Researcher: The target is MutT from Actinomycetota: MSEQIVLAAGGIIRNNSNEFLVIHRSKYDDWSFPKGKLDHGEELEECALREVHEETGFYCELRDFLGTVAYVDRKGREKKVYYWQMKILDGYFQENSEVDAIDWLHKAQALEILSYSHDRELLTQISST

The starting nanobody is: QVQLQESGGGLVQAGGSLRLSCVASGRTLPNSDDVWFRQAPGKERKFVAAIDARGTVPAESVKGRFTISRDNAKNTVHLQMNSLKPEDTAVYYCHSFPLSSGEGYWGKGTQVTVSS

Computed backbone of the complex, before any changes:
Amino acid sequence: MSEQIVLAAGGIIRNNSNEFLVIHRSKYDDWSFPKGKLDHGEELEECALREVHEETGFYCELRDFLGTVAYVDRKGREKKVYYWQMKILDGYFQENSEVDAIDWLHKAQALEILSYSHDRELLTQISST
Amino acid sequence: QVQLQESGGGLVQAGGSLRLSCVASGRTLPNSDDVWFRQAPGKERKFVAAIDARGTVPAESVKGRFTISRDNAKNTVHLQMNSLKPEDTAVYYCHSFPLSSGEGYWGKGTQVTVSS
């Protein structure tokens, strides 16, 4: 039996007002954290920062590693996502082919809007302040 | 509740090898994702290698030199470090993420020093 797992990395970004960045994808009409697949030869931290920038336009600084989530994606592939907490350094959002909106929400509102339980579980571990 | 203790660090010359161990209490290893990180002086912690039920993932910078493994009978995760370089000098931490809890736990670290 051939087992293939997709490796990905992403970020949970907090701003100076203790709001968390969530992204919206028009294709799926969902709210989640920015993340994406690991490229060949890429370190997971590089992937996390690159994908956050590609999806949100923000350049970020890594903070503490938070943990991983595993799930089966919409194409039936097992996926493992490595998440870091992040702080924004610079940049601005521009709509792109995957992400059509973002929002900055305090923890309680973010927990309410996030579409997936594994994302809500990760955010629960992070202090609201 | 969950406590992690690293061991096996020390001073070694470049080109040498070390084997690190991380002993966990309060849980069994097959039900957790385990990761080694390292932190050089004045720098952030960096991913080194991970192991879970599906296999292992090394950082690109250590691929081919470091191997993560686990010994379920001893509730221990290992990091075999070969062909060591001065750049590998760091405090090495284990991190365990039990799949059922959604919480991660850090060990206290073990110093590895590679002399040129």
């Amino acid at each position: 039996m051939s087992e293939q797992i997709v490796l990905a990395a992403g970020g949970i970004i907090r701003n100076n007002s203790n709001e968390f960045l969530v992204i919206h994808r028009s294709k799926y009409d969902d709210w989640s954290f920015p993340k994406g697949k690991l490229d060949h030869g890429e370190e997971l931290e590089e992937c996390a920062l690159r994908e956050v920038h590609e999806e949100t336009g923000f350049y970020c600084e890594l903070r503490d590693f938070l943990g991983t989530v595993a799930y089966v994606d919409r194409k039936g592939r097992e996926k493992k996502v490595y998440y870091w907490q992040m702080k924004i350094l610079d940049g601005y959002f521009q709509e792109n082919s995957e992400v059509d909106a973002i929002d900055w929400l305090h923890k309680a509102q973010a927990l309410e809007i996030l579409s997936y339980s594994h994302d809500r579980e990760l955010l629960t571990q992070i202090s609201s302040t | 509740q969950v406590q992690l203790q690293e061991s096996g660090g020390g001073l070694v010359q470049a080109g040498g090898s070390l084997r690190l161990s991380c002993v966990a209490s309060g849980r069994t290893l097959p039900n957790s994702d385990d990761v080694w990180f390292r932190q050089a002086p004045g720098k952030e912690r960096k991913f080194v290698a991970a192991i879970d039920a599906r296999g292992t993932v090394p950082a690109e910078s250590v691929k081919g030199r470091f191997t993560i493994s686990r010994d379920n009978a001893k509730n221990t995760v290992h990091l075999q470090m070969n062909s060591l370089k001065p750049e590998d000098t760091a405090v090495y931490y284990c991190h365990s993420f039990p799949l059922s809890s959604g919480e991660g736990y850090w060990g206290k670290g073990t110093q590895v020093t590679v002399s040129s």

Numbering is sequential along each chain. How does the nanobody sit?

Modeller: The structures and binding outcomes here all come from computation, and none is measured. The nanobody lies across the target's strands and neighboring loops. Its Phe37, His95 and Trp106 gather on target Phe65, while Phe47 rests on Leu44 and Tyr82. Binder Asp33 and Asp52 form salt bridges with Lys80, and Arg54 forms one with Glu78. Binder Glu60 and Ser61 hydrogen-bond to Glu43.

Researcher: The first step puts leucine in place of Phe97 and valine in place of Gly102, both in CDR3. What happens?

Modeller: The pair is predicted to weaken binding. In the parent, Phe97 lies against target Gly67, and the Gly102 backbone hydrogen-bonds to Gln125. The variant has no reliable pose, and neither mutation can be singled out.

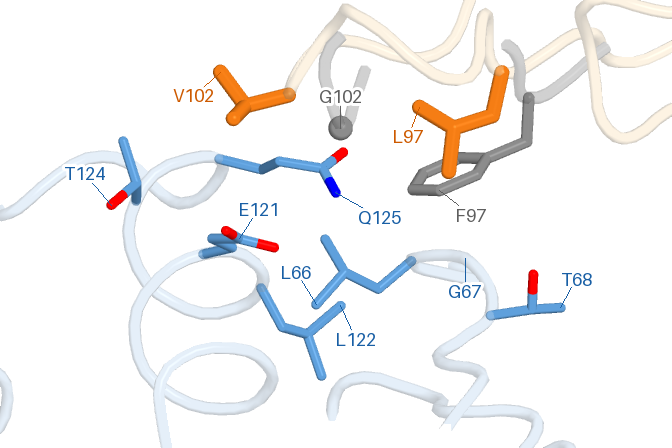
Leu97 and Val102 near target Gly67 and Gln125, with old side chains gray, new ones orange and target residues blue. Throughout, dashed lines are the polar contacts of just the one model drawn; the discussion ignores those that don't recur across predictions.

Researcher: What about tyrosine in place of Asp33 in CDR1, with histidine in place of Arg54 in CDR2?

Modeller: That is computed to be unfavorable. Both charges that paired with target Lys80 and Glu78 are removed, a plausible cost, though the new placement is uncertain.

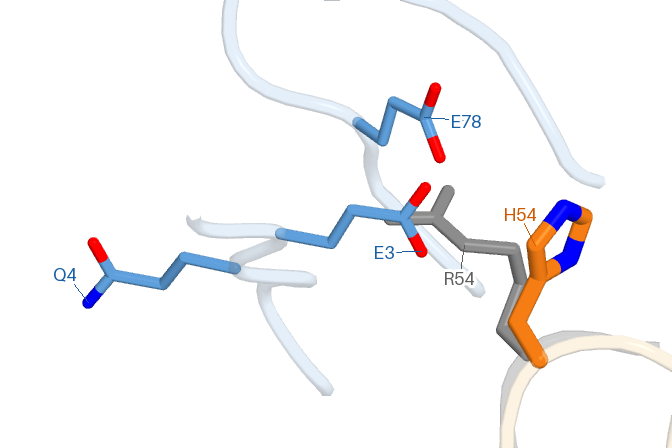
His54, laid onto the parent's pose, near target Gln4 and Glu78.

Researcher: And glutamine in place of Asp33, alone?

Modeller: It is predicted to be damaging. Aspartate bonds to target Thr68 and Lys80. Glutamine is neutral and longer, so perhaps fits poorly, but there is no dependable pose to confirm that.

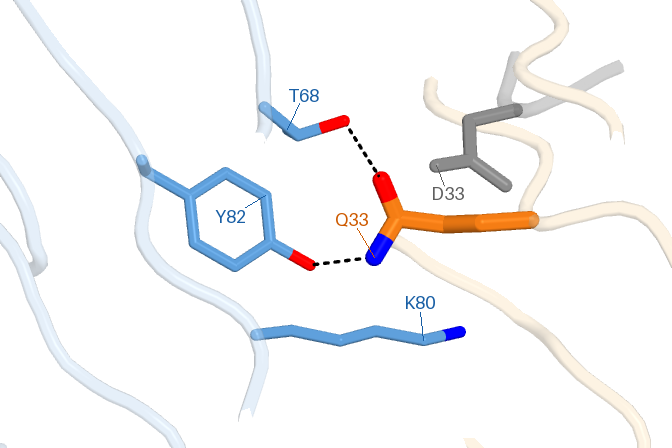
Gln33 near target Thr68, Lys80 and Tyr82.

Researcher: Serine in place of Arg54?

Modeller: This is predicted to destabilize the complex. Serine is probably too short to reach target Glu78 as arginine does, although its position is unresolved.

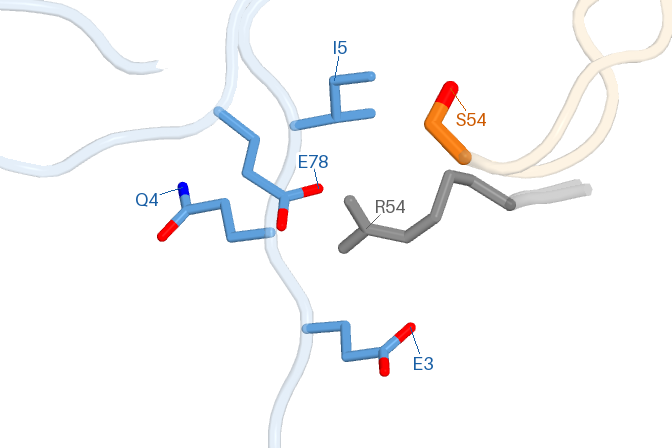
Ser54, laid onto the parent's pose, near target Ile5 and Glu78.

Researcher: Would tyrosine in place of Arg54 differ?

Modeller: It too is predicted to weaken binding. Tyrosine cannot form the salt bridge to target Glu78, and no convincing pose shows anything replacing it.

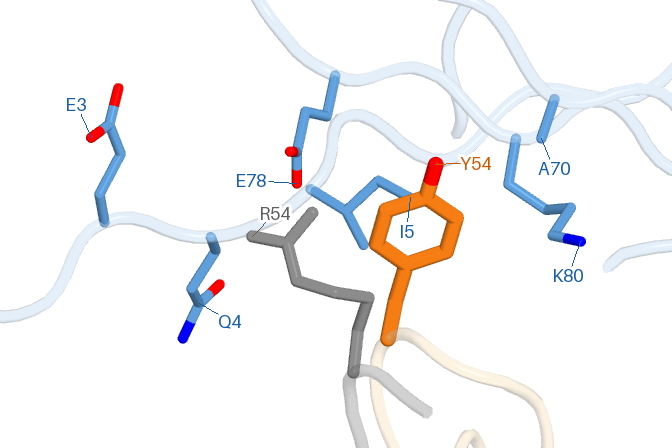
Tyr54 near target Ile5, Glu78 and Lys80.

Researcher: Next comes glutamine in place of Asp33, with glycine in place of Ala50 in CDR2.

Modeller: The combination is computed to be unfavorable, with an uncertain pose. Glycine lacks the methyl group that meets target Tyr82, but Gln33 is already costly alone, so glycine's share is unknown.

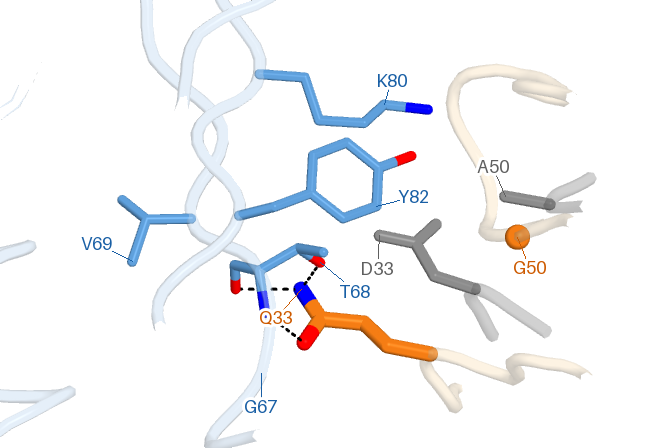
Gln33 and Gly50 near target Thr68, Lys80 and Tyr82.

Researcher: What does threonine in place of Asp33 do?

Modeller: It is predicted to strengthen binding greatly, and this variant becomes the parent. Threonine hydrogen-bonds to target Thr68 and Lys80, giving up the salt bridge. The site seems to suit a compact polar residue, perhaps because a hydroxyl is cheaper to bury than a carboxylate.

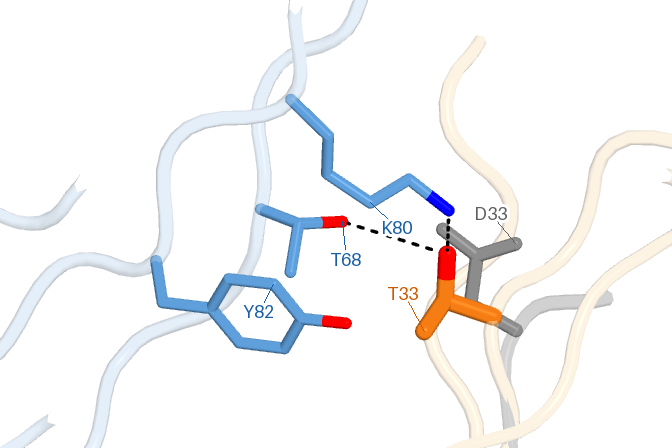
Thr33 near target Thr68, Lys80 and Tyr82.

Researcher: Now lysine in place of Ser100, in CDR3?

Modeller: The mutation is predicted to be damaging. Both side chains only graze target Glu121, so lysine gains no salt bridge. The contacts leave the loss unexplained.

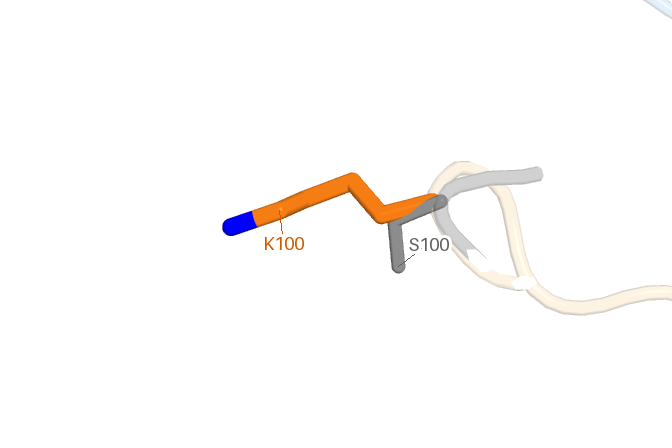
Lys100, with no target residue close enough to be drawn.

Researcher: Take tryptophan in place of Asp52 in CDR2, plus arginine in place of Gly102.

Modeller: Together they are predicted to destabilize the complex severely. Tryptophan removes the charge paired with target Lys80, and arginine adds bulk near Gln125. Either could be responsible, and the pose is unreliable.

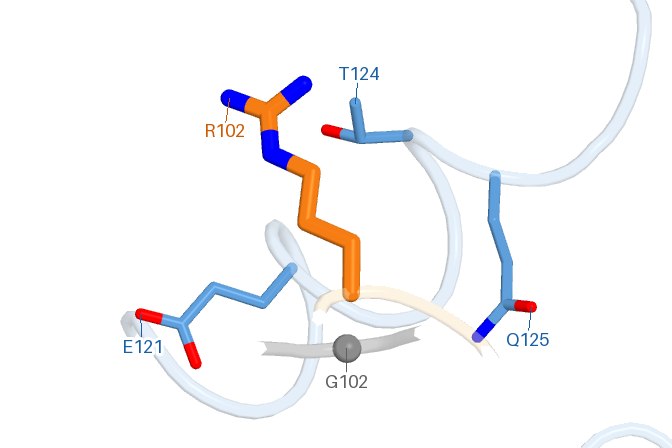
Arg102, laid onto the parent's pose, near target Glu121 and Gln125.

Researcher: How about valine in place of Thr33 and aspartate in place of Arg54?

Modeller: That is computed to be highly unfavorable, leaving no trustworthy pose. Valine lacks the hydroxyl that bonds to target Thr68 and Lys80. Arg54, which in this parent also leans on Ile5, gives way to an acid that may repel Glu78. Their effects cannot be separated.

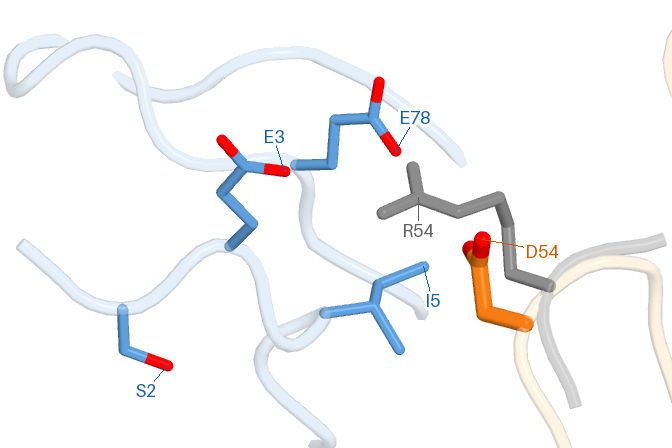
Asp54 near target Ile5 and Glu78.

Researcher: And lysine in place of Ala59, in CDR2?

Modeller: It is predicted to weaken binding sharply. Like alanine, lysine only brushes target Glu43. The nanobody shifts, however, and Ala50, Arg54 and Val57 lose their packing on target Tyr82, Ile5 and Leu7 respectively. The cost probably comes from that displacement.

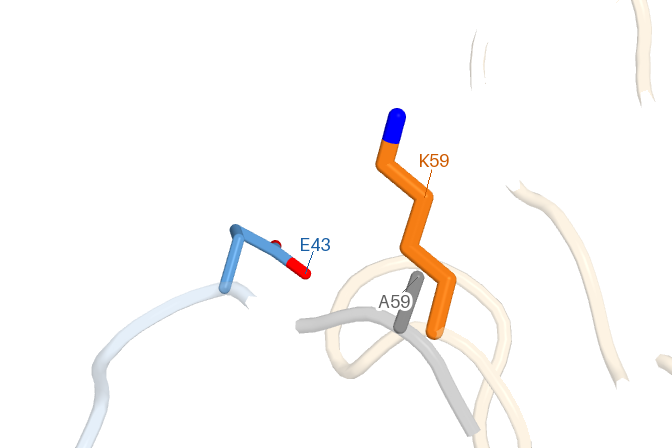
Lys59 near target Glu43.

Researcher: What follows from leucine in place of Val57 in CDR2, with phenylalanine in place of Gly102?

Modeller: The pair is predicted to be advantageous, and both carry forward. Valine contacts only target Leu7, whereas the longer leucine also reaches Leu44 and Tyr82. Phe102 keeps the backbone bond to Gln125 and sets its ring against Glu121. Both add packing, so either may contribute.

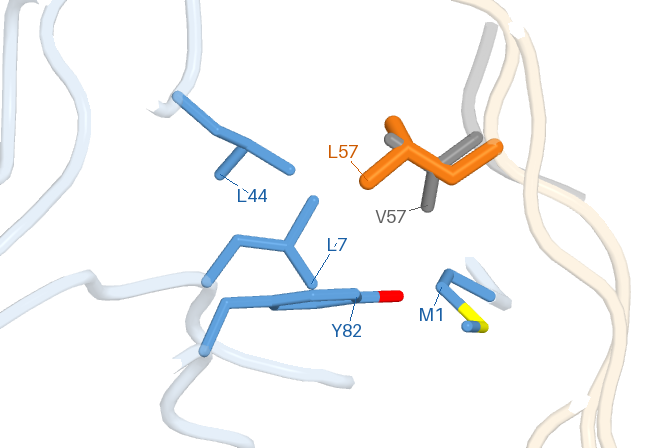
Leu57 near target Leu7, Leu44 and Tyr82.

Researcher: Then glutamine in place of Phe97?

Modeller: This is predicted to stabilize the complex substantially and gives the new parent. Phenylalanine simply rests on target Gly67. Glutamine lies along Gly67 and Thr68 and hydrogen-bonds to the Thr68 backbone, which a phenyl ring cannot do. In this design, binder Phe102 also nestles against target Val69, His118 and Leu122, which may add to the gain.

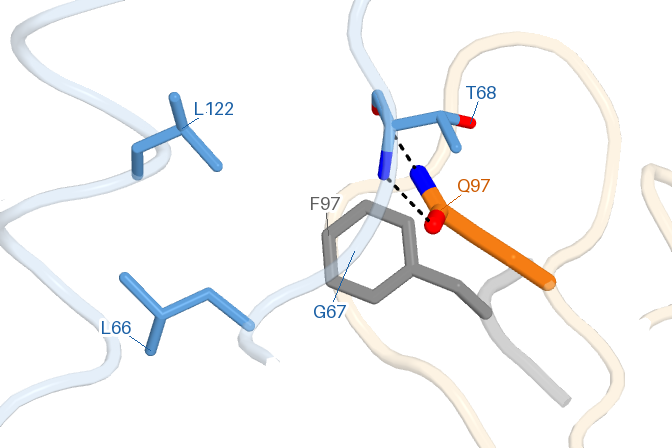
Gln97 near target Gly67, Thr68 and Leu122.

Researcher: Asparagine in place of Gln97?

Modeller: A large loss of binding is predicted. The shorter amide keeps the bond to the target's Thr68 backbone but loses the packing on Gly67 and Thr68. Length apparently matters along with hydrogen bonding.

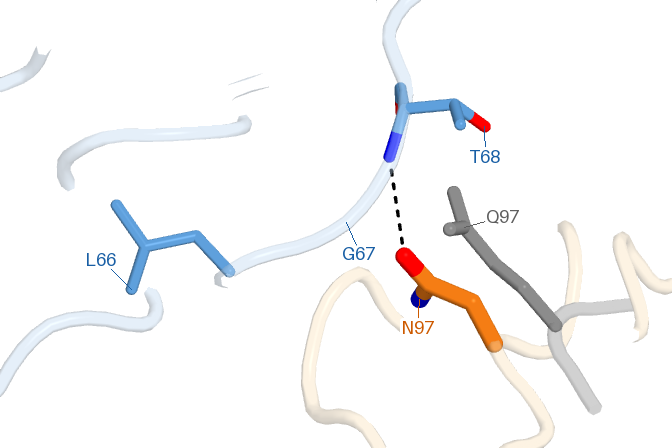
Asn97 near target Gly67 and Thr68.

Researcher: What about tyrosine in place of both Asp52 and Phe102?

Modeller: That is predicted to be very damaging. It removes the salt bridge to target Lys80 and adds a hydroxyl to the ring beside Val69 and Leu122. With the pose in doubt, the cause stays open.

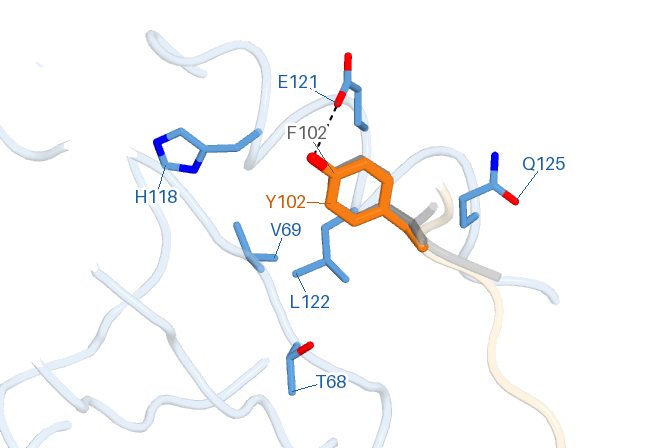
Tyr102 near target Val69, His118, Glu121 and Leu122.

Researcher: How does tyrosine in place of Arg54 fare on this parent?

Modeller: Here it is predicted to be tolerated, with little change, and the parent keeps arginine. Tyrosine trades the salt bridge for a hydrogen bond to target Glu78 and packing on Ile5 and Glu78, while binder Leu57 loses touch with Tyr82. The same mutation is unfavorable in the starting design, so its effect seems to depend on the surrounding interface.

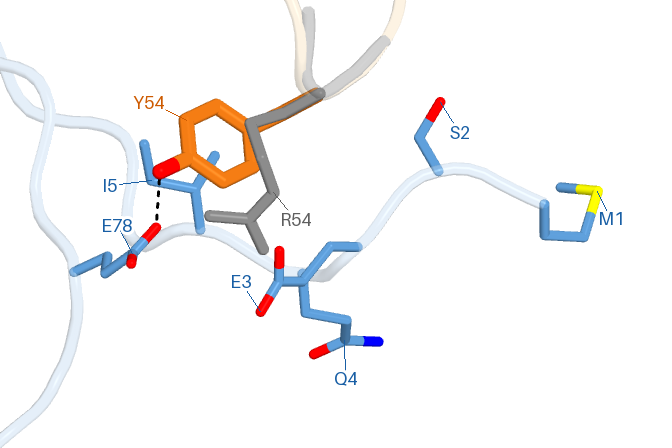
Tyr54 near target Ile5 and Glu78.

Researcher: And proline in place of Arg54, with alanine in place of Leu57?

Modeller: These are computed to be strongly unfavorable. Proline meets target Ile5 but offers Glu78 nothing. Alanine scarcely reaches Leu7 and leaves Leu44 and Tyr82 uncovered. Both losses plausibly matter.

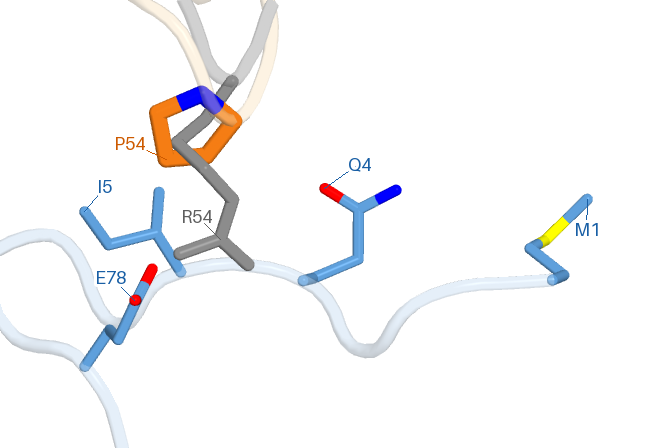
Pro54 near target Ile5 and Glu78.

Researcher: What of lysine in place of Gln97, with tyrosine in place of Phe102?

Modeller: The pair is predicted to weaken binding greatly. Lysine loses the bond to target Thr68 and only skims the strand. Tyrosine retains Glu121 and the backbone bond to Gln125, but no longer packs against Val69, His118 or Leu122. Neither mutation is isolated.

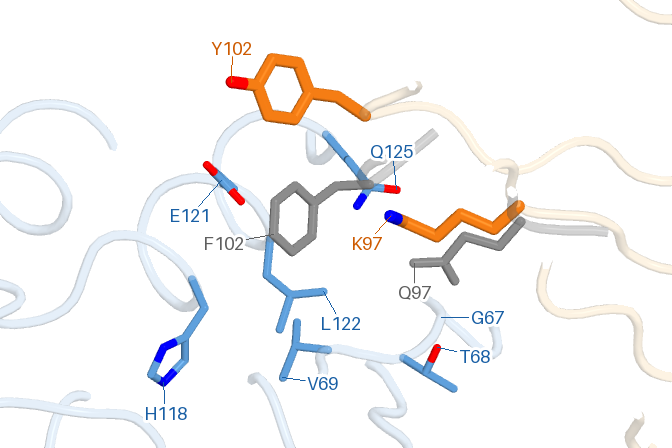
Lys97 and Tyr102 near target Thr68, Val69, Glu121 and Gln125.

Researcher: Which design comes out best overall?

Modeller: The one carrying Thr33, Leu57, Gln97 and Phe102: QVQLQESGGGLVQAGGSLRLSCVASGRTLPNSTDVWFRQAPGKERKFVAAIDARGTLPAESVKGRFTISRDNAKNTVHLQMNSLKPEDTAVYYCHSQPLSSFEGYWGKGTQVTVSS

It is predicted to bind far more strongly than the start, with a confidently modelled interface.

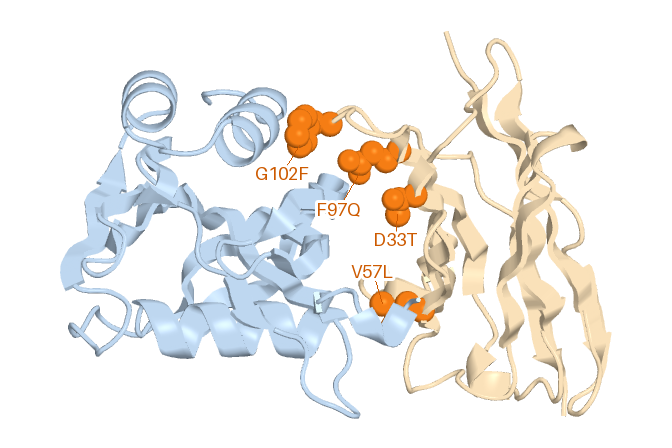
The final complex, with the target pale blue, the binder pale orange and the changed side chains as orange spheres.

Researcher: So what does this target want from a binder?

Modeller: The predictions favor compact polar contacts along its strands, flanked by hydrophobic packing. Binder position 33 suits threonine, which in the final design bonds to target Lys80. Position 97 suits glutamine, long enough to lie along Gly67 and Thr68 while bonding to the backbone. Leu57 covers target Leu7, Leu44 and Tyr82, and Phe102 covers Val69, His118, Glu121 and Leu122, though those mutations arrive together.

Position 54 favors a long side chain that engages Glu78: arginine, or tyrosine in the improved design. Asp52 is worth keeping opposite Lys80, although it is only replaced in paired mutations. Binder Phe37, His95 and Trp106 on Phe65, Phe47 on Leu44, and Glu60 and Ser61 on Glu43 persist but go untested.

The predictions argue against glutamine at 33, asparagine at 97, short residues at 54, and lysine at 59 or 100, where a nearby target glutamate is no guarantee of a salt bridge.